Interviewer: The target is the bacterial protein KWG Leptospira: MGLKAQNLKTMKKILFSFLLVLAGCSLQIQEDHPWTAFYNEDSTLIGFRDRGGRTRIEPRYSSFTTARKFEQIMAVMEQNHSEQEPCYLTKSGKIVGNGNVYIFDNAPDCESEGFIRFRDKGTAKVGMYNGRGEIVIPAEYDDLTNVRNGLVVALKGAVKEYWNGDKDSGCEHFSWKGGRESLLNTKNKIIVDDFKYDANLDFFSLKISAGPVQEADRDNFPGLDGRYYAFLNYRREFQGWLKSAILSSFSREKLIEGSYREIYFWKEPDGWTSEDGRIFIEKNYEQIKNALMELTREKADYFISIDGLNPFIYNAAEFEKYFDNCGKAKEWQYPVMSLVINRRIQGESHQDQFDFLRTERGYKLISVTLQNGIFH

The starting design is a 72-residue minibinder: MYERERLSEEEAFLLLESLRQSGKLILKEVKESDFPKGRKRKFEPVKLNENEYLEIFIYGNYVDIFRVRKKR

Predicted starting complex, target first:
């Protein structure tokens, strides 16, 4: 009794201390803060530091490594190996996908929502890793989008069509022709079997319902489960907003309310600069009004492009949420709607451009380009 | 006879914006057809002088500009 009872108390203390150590390790998986890129002295190699400034990866990776924030998985390549192939590195130090890094136009893929694409070097088919380097979508597709709201668009049965017939010239610019597109989850399950890729869709606006959603700016897709998957269309959403919030009963106050706190514009000799949005609009109101009111003409000549924030213009800390871990604009969530207005003056083409950033609080005018305009 | 030089991304941006601001680059609407990278655009070559021109490609948030010039 006494020896057994004393061993039980000792075992409980050991188990408690062991459980505290295990619980401490588990509880120390706190905020998964990204590691931040830094360069060696001559700026030829990239390493990574944690939030506290401690070096976690000494500078060793070449500029092929485009990640600026390392959350879970990133593409890397070491410079000092004669037969260097790029691979994926996880936070735990695991290496996967040697020679299978998804590369488009000399840029490696970037982690999205804890996932990253890979291209099997043997088959050229595309699959997906999770942040631990485990295959979650086998390499069976011609191409995949990155993950957006847990969703992936997949292409199968397509062929490459090279621009200007330049396949053999070393210029590999191409478009996909044909094939079938489907909407997947991150477990390779087909949700919508005939899903045409459309860069205008806001995948984060998803509504799932038994019948089609009756909204003028939303597209409906019938799923294999008999439900409808409906997404906002950025172009229609923006056009509706522009008409009601800016163009209808056009005024200074509507324009100011529909604008970002600063307006960006080009000014010689310094190039891109910014000014307080109210001040900029009040100073330039008549020019801006005249340009935008061209949209209300019966034969208005304009188009809208979906772009992303330019990182060389919008590099202040307040814009960081608009860029991914590799410094690329998140145009799939925070598009810039670039309104380009064509005018013909004495036989010459003139273009005015208004950029509207889609924020979480709605569309905001953020930059203005008026050909022949001079901003003071 | 022609030498083709890829510009850095920053050089490409600055040159593109300068051309845009001076009216030497006319933007055109292109159909968004390229899966999965979103839109791809190719501009008409932009003449710089008698011996040089630019080839401009835009792929979503990636810009690729080549300076093409005659060799002497």
């Amino acid at each position: 009794m006494g020896l057994k009872a004393q061993n039980l108390k000792t075992m409980k203390k050991i188990l408690f201390s062991f459980l505290l150590v295990l619980a401490g390790c588990s509880l120390q998986i706190q905020e998964d803060h990204p590691w931040t890129a830094f360069y060696n002295e001559d700026s030829t190699l990239i390493g990574f530091r944690d939030r506290g400034g401690r070096t976690r990866i000494e500078p060793r990776y070449s500029s092929f490594t485009t990640a600026r924030k390392f959350e879970q998985i990133m593409a890397v390549m070491e410079q000092n190996h004669s037969e260097q192939e790029p691979c994926y590195l996880t936070k735990s130090g695991k290496i996967v996908g040697n020679g299978n890094v998804y590369i488009f136009d000399n840029a490696p893929d970037c982690e999205s929502e804890g996932f990253i694409r890979f291209r099997d070097k043997g088959t050229a088919k595309v699959g997906m890793y999770n942040g631990r380097g485990e295959i979650v979508i086998p390499a069976e597709y011609d191409d995949l989008t990155n993950v957006r709201n847990g969703l992936v668009v997949a292409l199968k049965g397509a062929v490459k069509e090279y621009w200007n017939g330049d396949k053999d010239s070393g210029c590999e610019h191409f478009s996909w022709k044909g094939g079938r597109e489907s909407l997947l989850n991150t477990k390779n399950k087909i949700i919508v079997d005939d899903f045409k890729y459309d860069a205008n869709l806001d995948f984060f606006s998803l509504k799932i319902s038994a019948g089609p959603v009756q909204e003028a700016d939303r597209d409906n897709f019938p799923g294999l489960d008999g439900r409808y998957y409906a997404f906002l269309n950025y172009r229609r959403e923006f056009q509706g907003w522009l008409k009601s919030a800016i163009l209808s009963s056009f005024s200074r106050e509507k324009l100011i309310e529909g604008s970002y706190r600063e307006i960006y514009f080009w000014k010689e000799p310094d190039g891109w600069t910014s000014e307080d949005g109210r001040i900029f609009i009040e100073k330039n109101y008549e020019q801006i009004k005249n340009a935008l009111m061209e949209l209300t003409r019966e034969k208005a000549d304009y188009f809208i492009s979906i772009d992303g924030l330019n990182p060389f213009i919008y590099n202040a800390a307040e814009f960081e949420k608009y860029f991914d871990n590799c410094g690329k604009a998140k145009e799939w969530q925070y598009p810039v709607m670039s309104l380009v207005i064509n005018r013909r003056i004495q036989g010459e083409s003139h273009q005015d451009q208004f950029d509207f950033l889609r924020t979480e609080r709605g569309y905001k005018l953020i930059s203005v380009t008026l050909q022949n305009g001079i901003f003071h | 006879m022609y030498e083709r030089e890829r510009l850095s991304e920053e050089e490409a941006f600055l040159l593109l914006e300068s051309l845009r601001q001076s009216g030497k680059l006319i933007l055109k609407e292109v159909k968004e057809s390229d899966f999965p990278k979103g839109r791809k655009r190719k501009f008409e070559p932009v003449k710089l002088n008698e011996n040089e021109y630019l080839e401009i490609f835009i792929y979503g948030n990636y810009v690729d500009i080549f300076r093409v010039r005659k060799k002497r």

Where do they meet?

Designer: The binder's helix lies against the target's W266, W272 and F312. A binder loop sets E29 against target F303, and F35 among target residues including L144, V153, L155 and Y197. The structures and binding effects are all computed, not measured, and may be mistaken. Each mutant is compared with the template, the best design so far.

Interviewer: What happens with F to I at position 13, L to N at position 27 and P to E at position 36?

Designer: Predicted affinity falls sharply. In the template, binder F13 rests on target N310, F312 and I313, L27's backbone hydrogen-bonds to target Q351, and P36 lies against target D143, L144 and T145. The mutant has no reliable pose to inspect. A glutamate near D143 might be repelled, but no single mutation can be blamed.

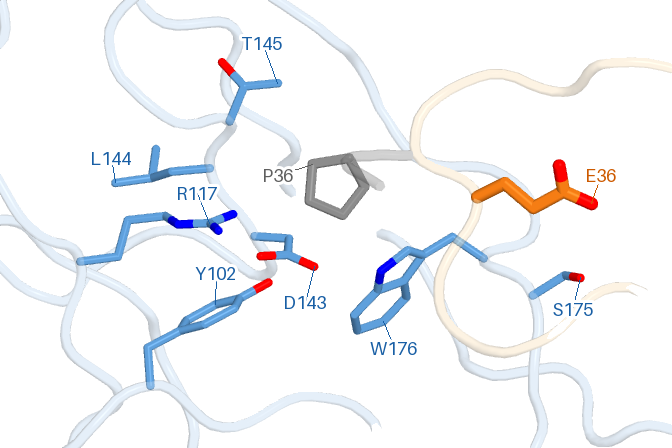
P to E at position 36, laid onto the earlier pose near target D143, L144 and T145, with the old side chain gray, the new one orange and target residues blue. Only one of the repeated predictions is pictured each time, with dashes for its possible hydrogen bonds; the discussion ignores those that don't recur across predictions.

Interviewer: And K to M at position 40, in a loop?

Designer: That is predicted to be neutral, so the template stays. Both side chains lie against target W163, which suggests that a long carbon chain serves here with or without a charge.

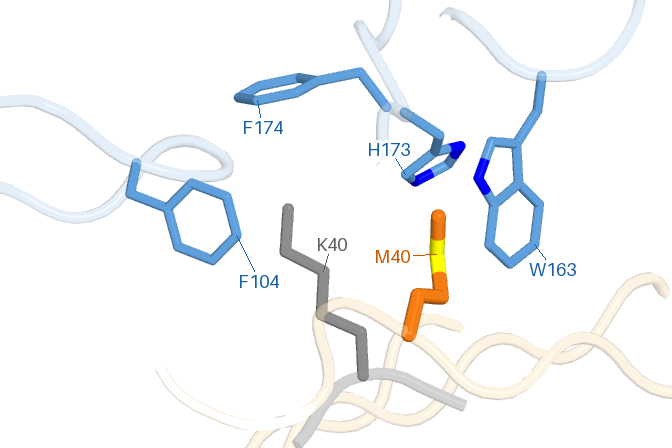
K to M at position 40, with target F104, W163, H173 and F174.

Interviewer: What about E to Q at position 9, in the helix?

Designer: Predicted affinity holds steady, and the mutation isn't kept. The glutamate leans on target F312, while the glutamine only grazes it, and binder F13 loses touch with target I313. Neither contact seems to count for much.

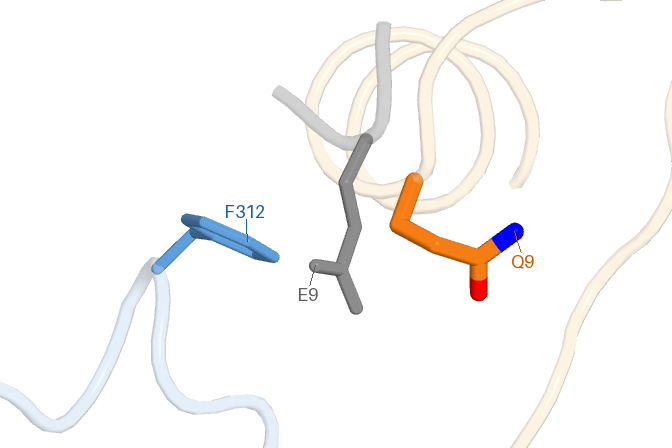
E to Q at position 9, beside target F312.

Interviewer: Take R to E at position 6, Q to E at position 21 and E to Q at position 29.

Designer: The mutant comes out far behind in the prediction. Originally, binder R6 just brushes target N106, Q21 lies on target W266, and E29 meets target F303. The mutant can't be placed with confidence, so contacts offer no explanation. It is more negatively charged overall, but the cause remains open.

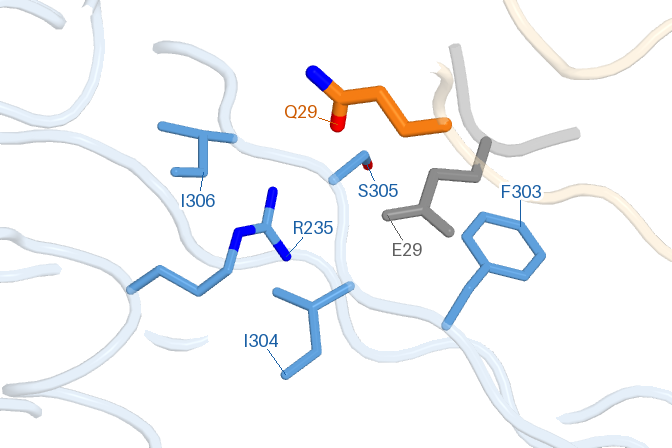
E to Q at position 29, with target R235, F303 and S305.

Interviewer: How does E to D at position 29 fare alone?

Designer: It scores level with the template, which stays. The shorter acid still reaches target F303, and binder S18 gains contact with target W266. Either acid presents a charge to a nonpolar ring, so shortening it probably changes little.

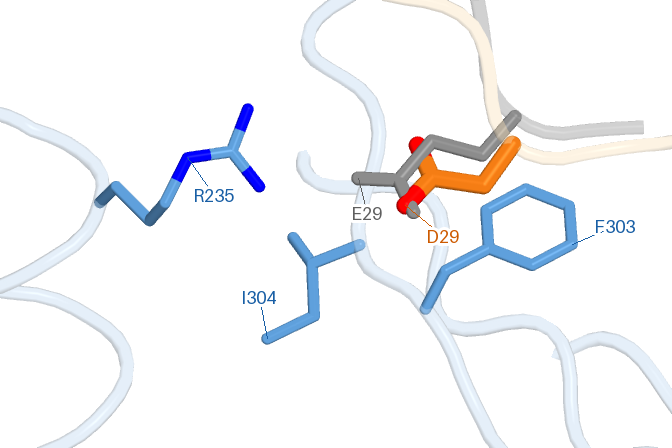
E to D at position 29, near target R235, F303 and I304.

Interviewer: Now F to M at position 13, L to Y at position 14 and E to I at position 29?

Designer: Together they are predicted to improve binding, and this becomes the template. Binder M13 keeps only target F312 of the old partners. L14 had no steady contact, whereas Y14 reaches target W266, and I29 offers target F303 a hydrophobic side chain. The pose shifts, with new hydrogen bonds from binder S18 to target E268 and between the backbones of binder Q21 and target N372. Better nonpolar packing is a plausible cause, though this mutant can't divide the credit.

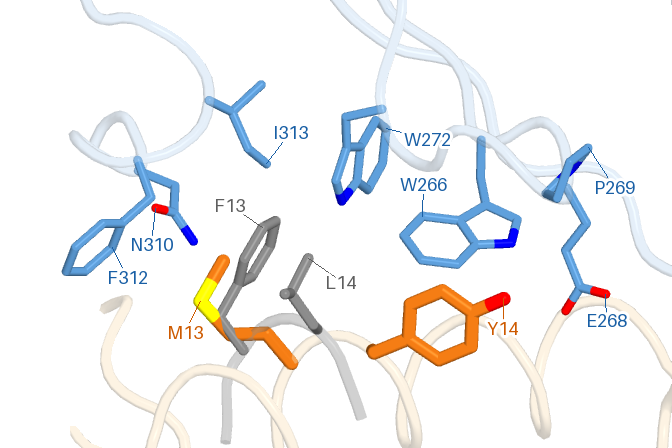
F to M at position 13 and L to Y at position 14, with target W266, E268, W272 and F312.

Interviewer: What does F to Y at position 66, on a strand, do?

Designer: Predicted affinity rises, and the tyrosine is carried forward. Both rings sit against target C171 and H173, while binder P36 picks up target F104. The added hydroxyl may suit a partly polar spot, but the contacts don't clearly explain the gain.

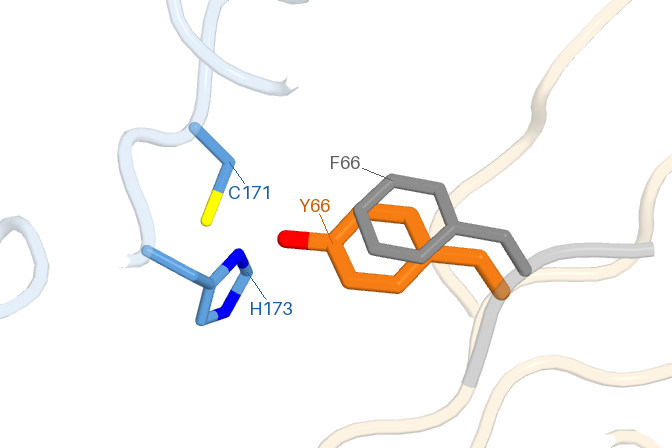
F to Y at position 66, beside target C171 and H173.

Interviewer: Suppose we make I to E at position 29.

Designer: That is predicted to be deleterious, so isoleucine stays. Glutamate still touches target F303, but the pose moves. Binder Y14 gains a hydrogen bond to target E268, while S18 loses its own, and Q21 loses its bonds to the backbone of target W266 and N372. With this mutation isolated, I infer that the F303 patch prefers a hydrophobic partner to an acid.

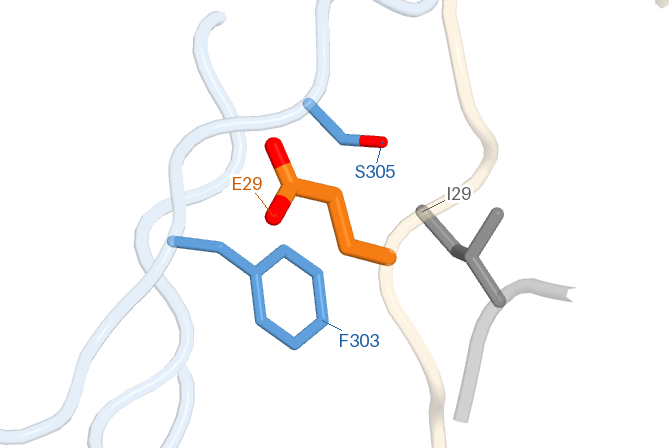
I to E at position 29, with target F303 and S305.

Interviewer: What of E to M at position 17, S to N at position 33 and F to L at position 35?

Designer: This mutant scores above the template and replaces it. Binder M17 keeps the glutamate's contacts with target W266 and W272 and adds T369, and a flexible, uncharged chain plausibly suits those tryptophans. Binder M13 moves from target F312 to W272. However, N33 only skims target W163, where serine made firm contact, and L35 gives up the phenylalanine's broad packing, just brushing target F174, W176 and Y197. A net gain needn't mean every mutation helps.

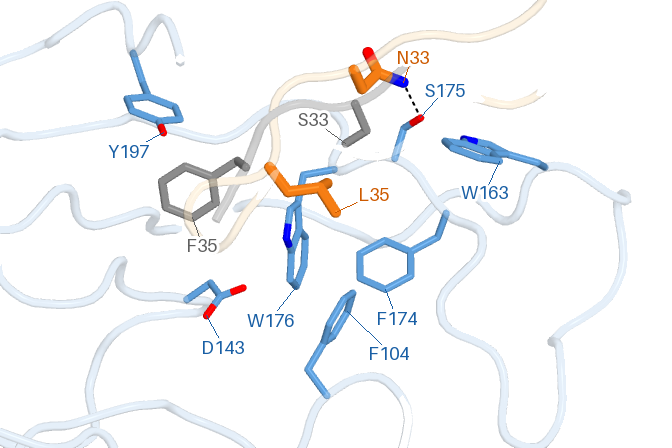
F to L at position 35 and S to N at position 33, with target D143, W163, W176 and Y197.

Interviewer: And L to F at position 35 by itself?

Designer: It comes out ahead in the prediction and becomes the template. The ring again nestles among target D143, L144, T145, V153, A154, L155, W176, E181 and Y197, apparently filling a pocket that leucine can't. Hydrogen bonds also form from binder N33 to target E172's backbone and from binder K40 to target H173. So the previous gain probably came from position 17, 33 or both, despite the leucine.

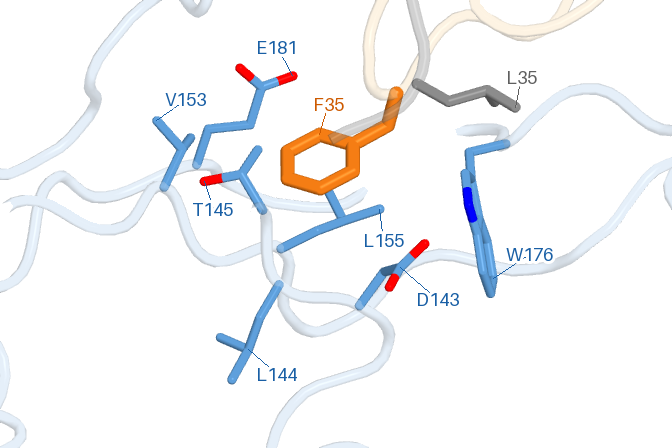
L to F at position 35, among target L144, V153, L155 and W176.

Interviewer: How about R to Y at position 4, on a strand?

Designer: Predicted binding is essentially unchanged, so arginine stays. It hardly reaches target D166 and H173, whereas tyrosine settles against target S169. Binder K42 gains a hydrogen bond to target N164, but N33 loses the one to target E172. These changes may simply offset each other.

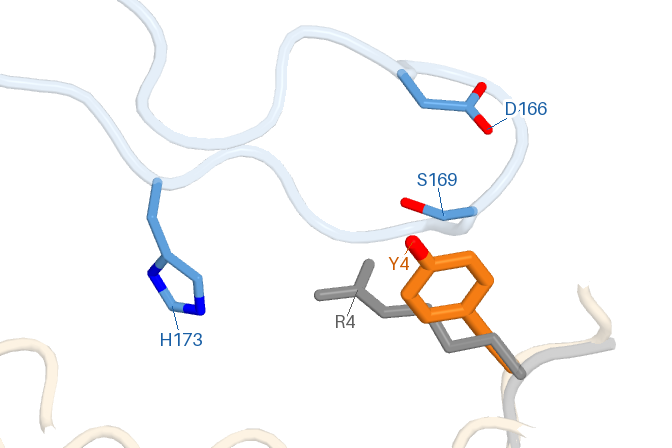
R to Y at position 4, near target D166, S169 and H173.

Interviewer: What is the effect of Y to L at position 14?

Designer: The mutation is predicted to impair binding and is dropped. Tyrosine spans target W266 and E268, while leucine reaches only W266. A new salt bridge from binder R4 to target D168 doesn't make up the difference. The longer aromatic side chain seems to cover this surface better.

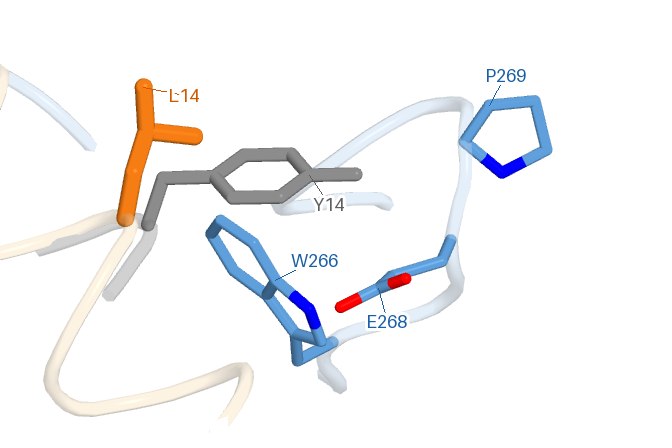
Y to L at position 14, with target W266, E268 and P269.

Interviewer: And Y to W at position 59, on a strand?

Designer: It scores about the same as the template and isn't adopted. Tyrosine lies against target F104 and D105 and hydrogen-bonds to K328, whereas tryptophan makes only glancing contact with D105. Binder N33's bond to target E172 goes too. The contacts don't explain why these losses cost so little.

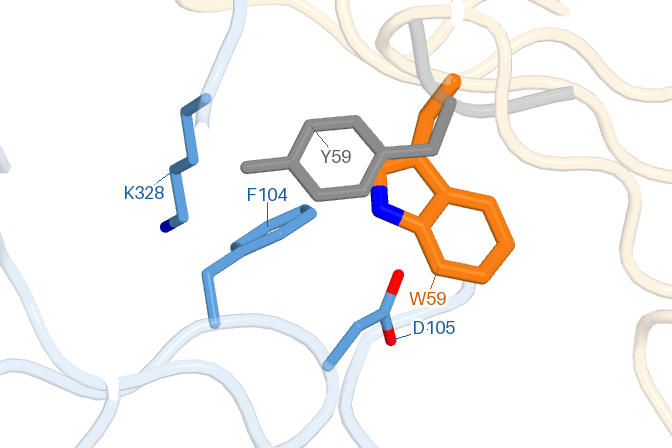
Y to W at position 59, with target F104, D105 and K328.

Interviewer: Which design is best overall?

Designer: The template from restoring F35, which scores far above the start and has a confidently predicted interface. Its new residues are M13, Y14, M17, I29, N33 and Y66.

Its sequence is: MYERERLSEEEAMYLLMSLRQSGKLILKIVKENDFPKGRKRKFEPVKLNENEYLEIFIYGNYVDIYRVRKKR

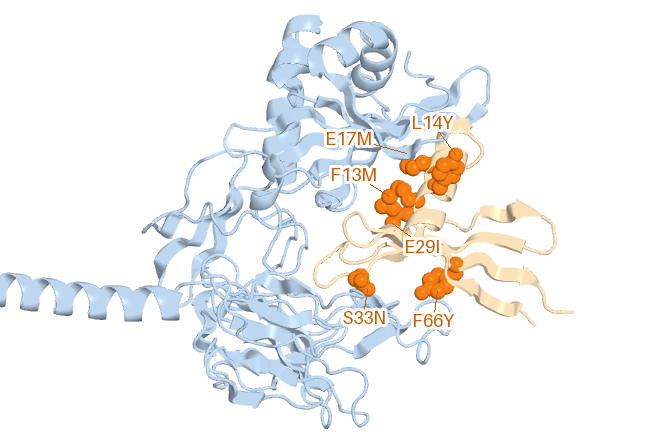
The whole final complex, with the target pale blue, the binder pale orange and side chains that differ from the start as orange spheres.

Interviewer: So what does this target want from a binder?

Designer: The predictions favor phenylalanine at binder position 35, filling the pocket around target L144, V153, L155 and W176, and a hydrophobic residue such as isoleucine at 29, against target F303. They favor tyrosine at 14, across target W266 and E268, and at 66, beside target H173. Methionines at 13 and 17 fit the target's W266 and W272 patch, though neither is tested alone.

Polar contacts surround this packing, including binder S18 with target E268, R20 with Q351 and Q353, and salt bridges from K40 and R41 to target D105 and D307. Positions 4, 9, 40 and 59 tolerate the substitutions tried without a predicted gain. The predictions argue against an acid at 29 and leucine at 14 or 35, and against the combinations I13, N27 and E36, or E6, E21 and Q29.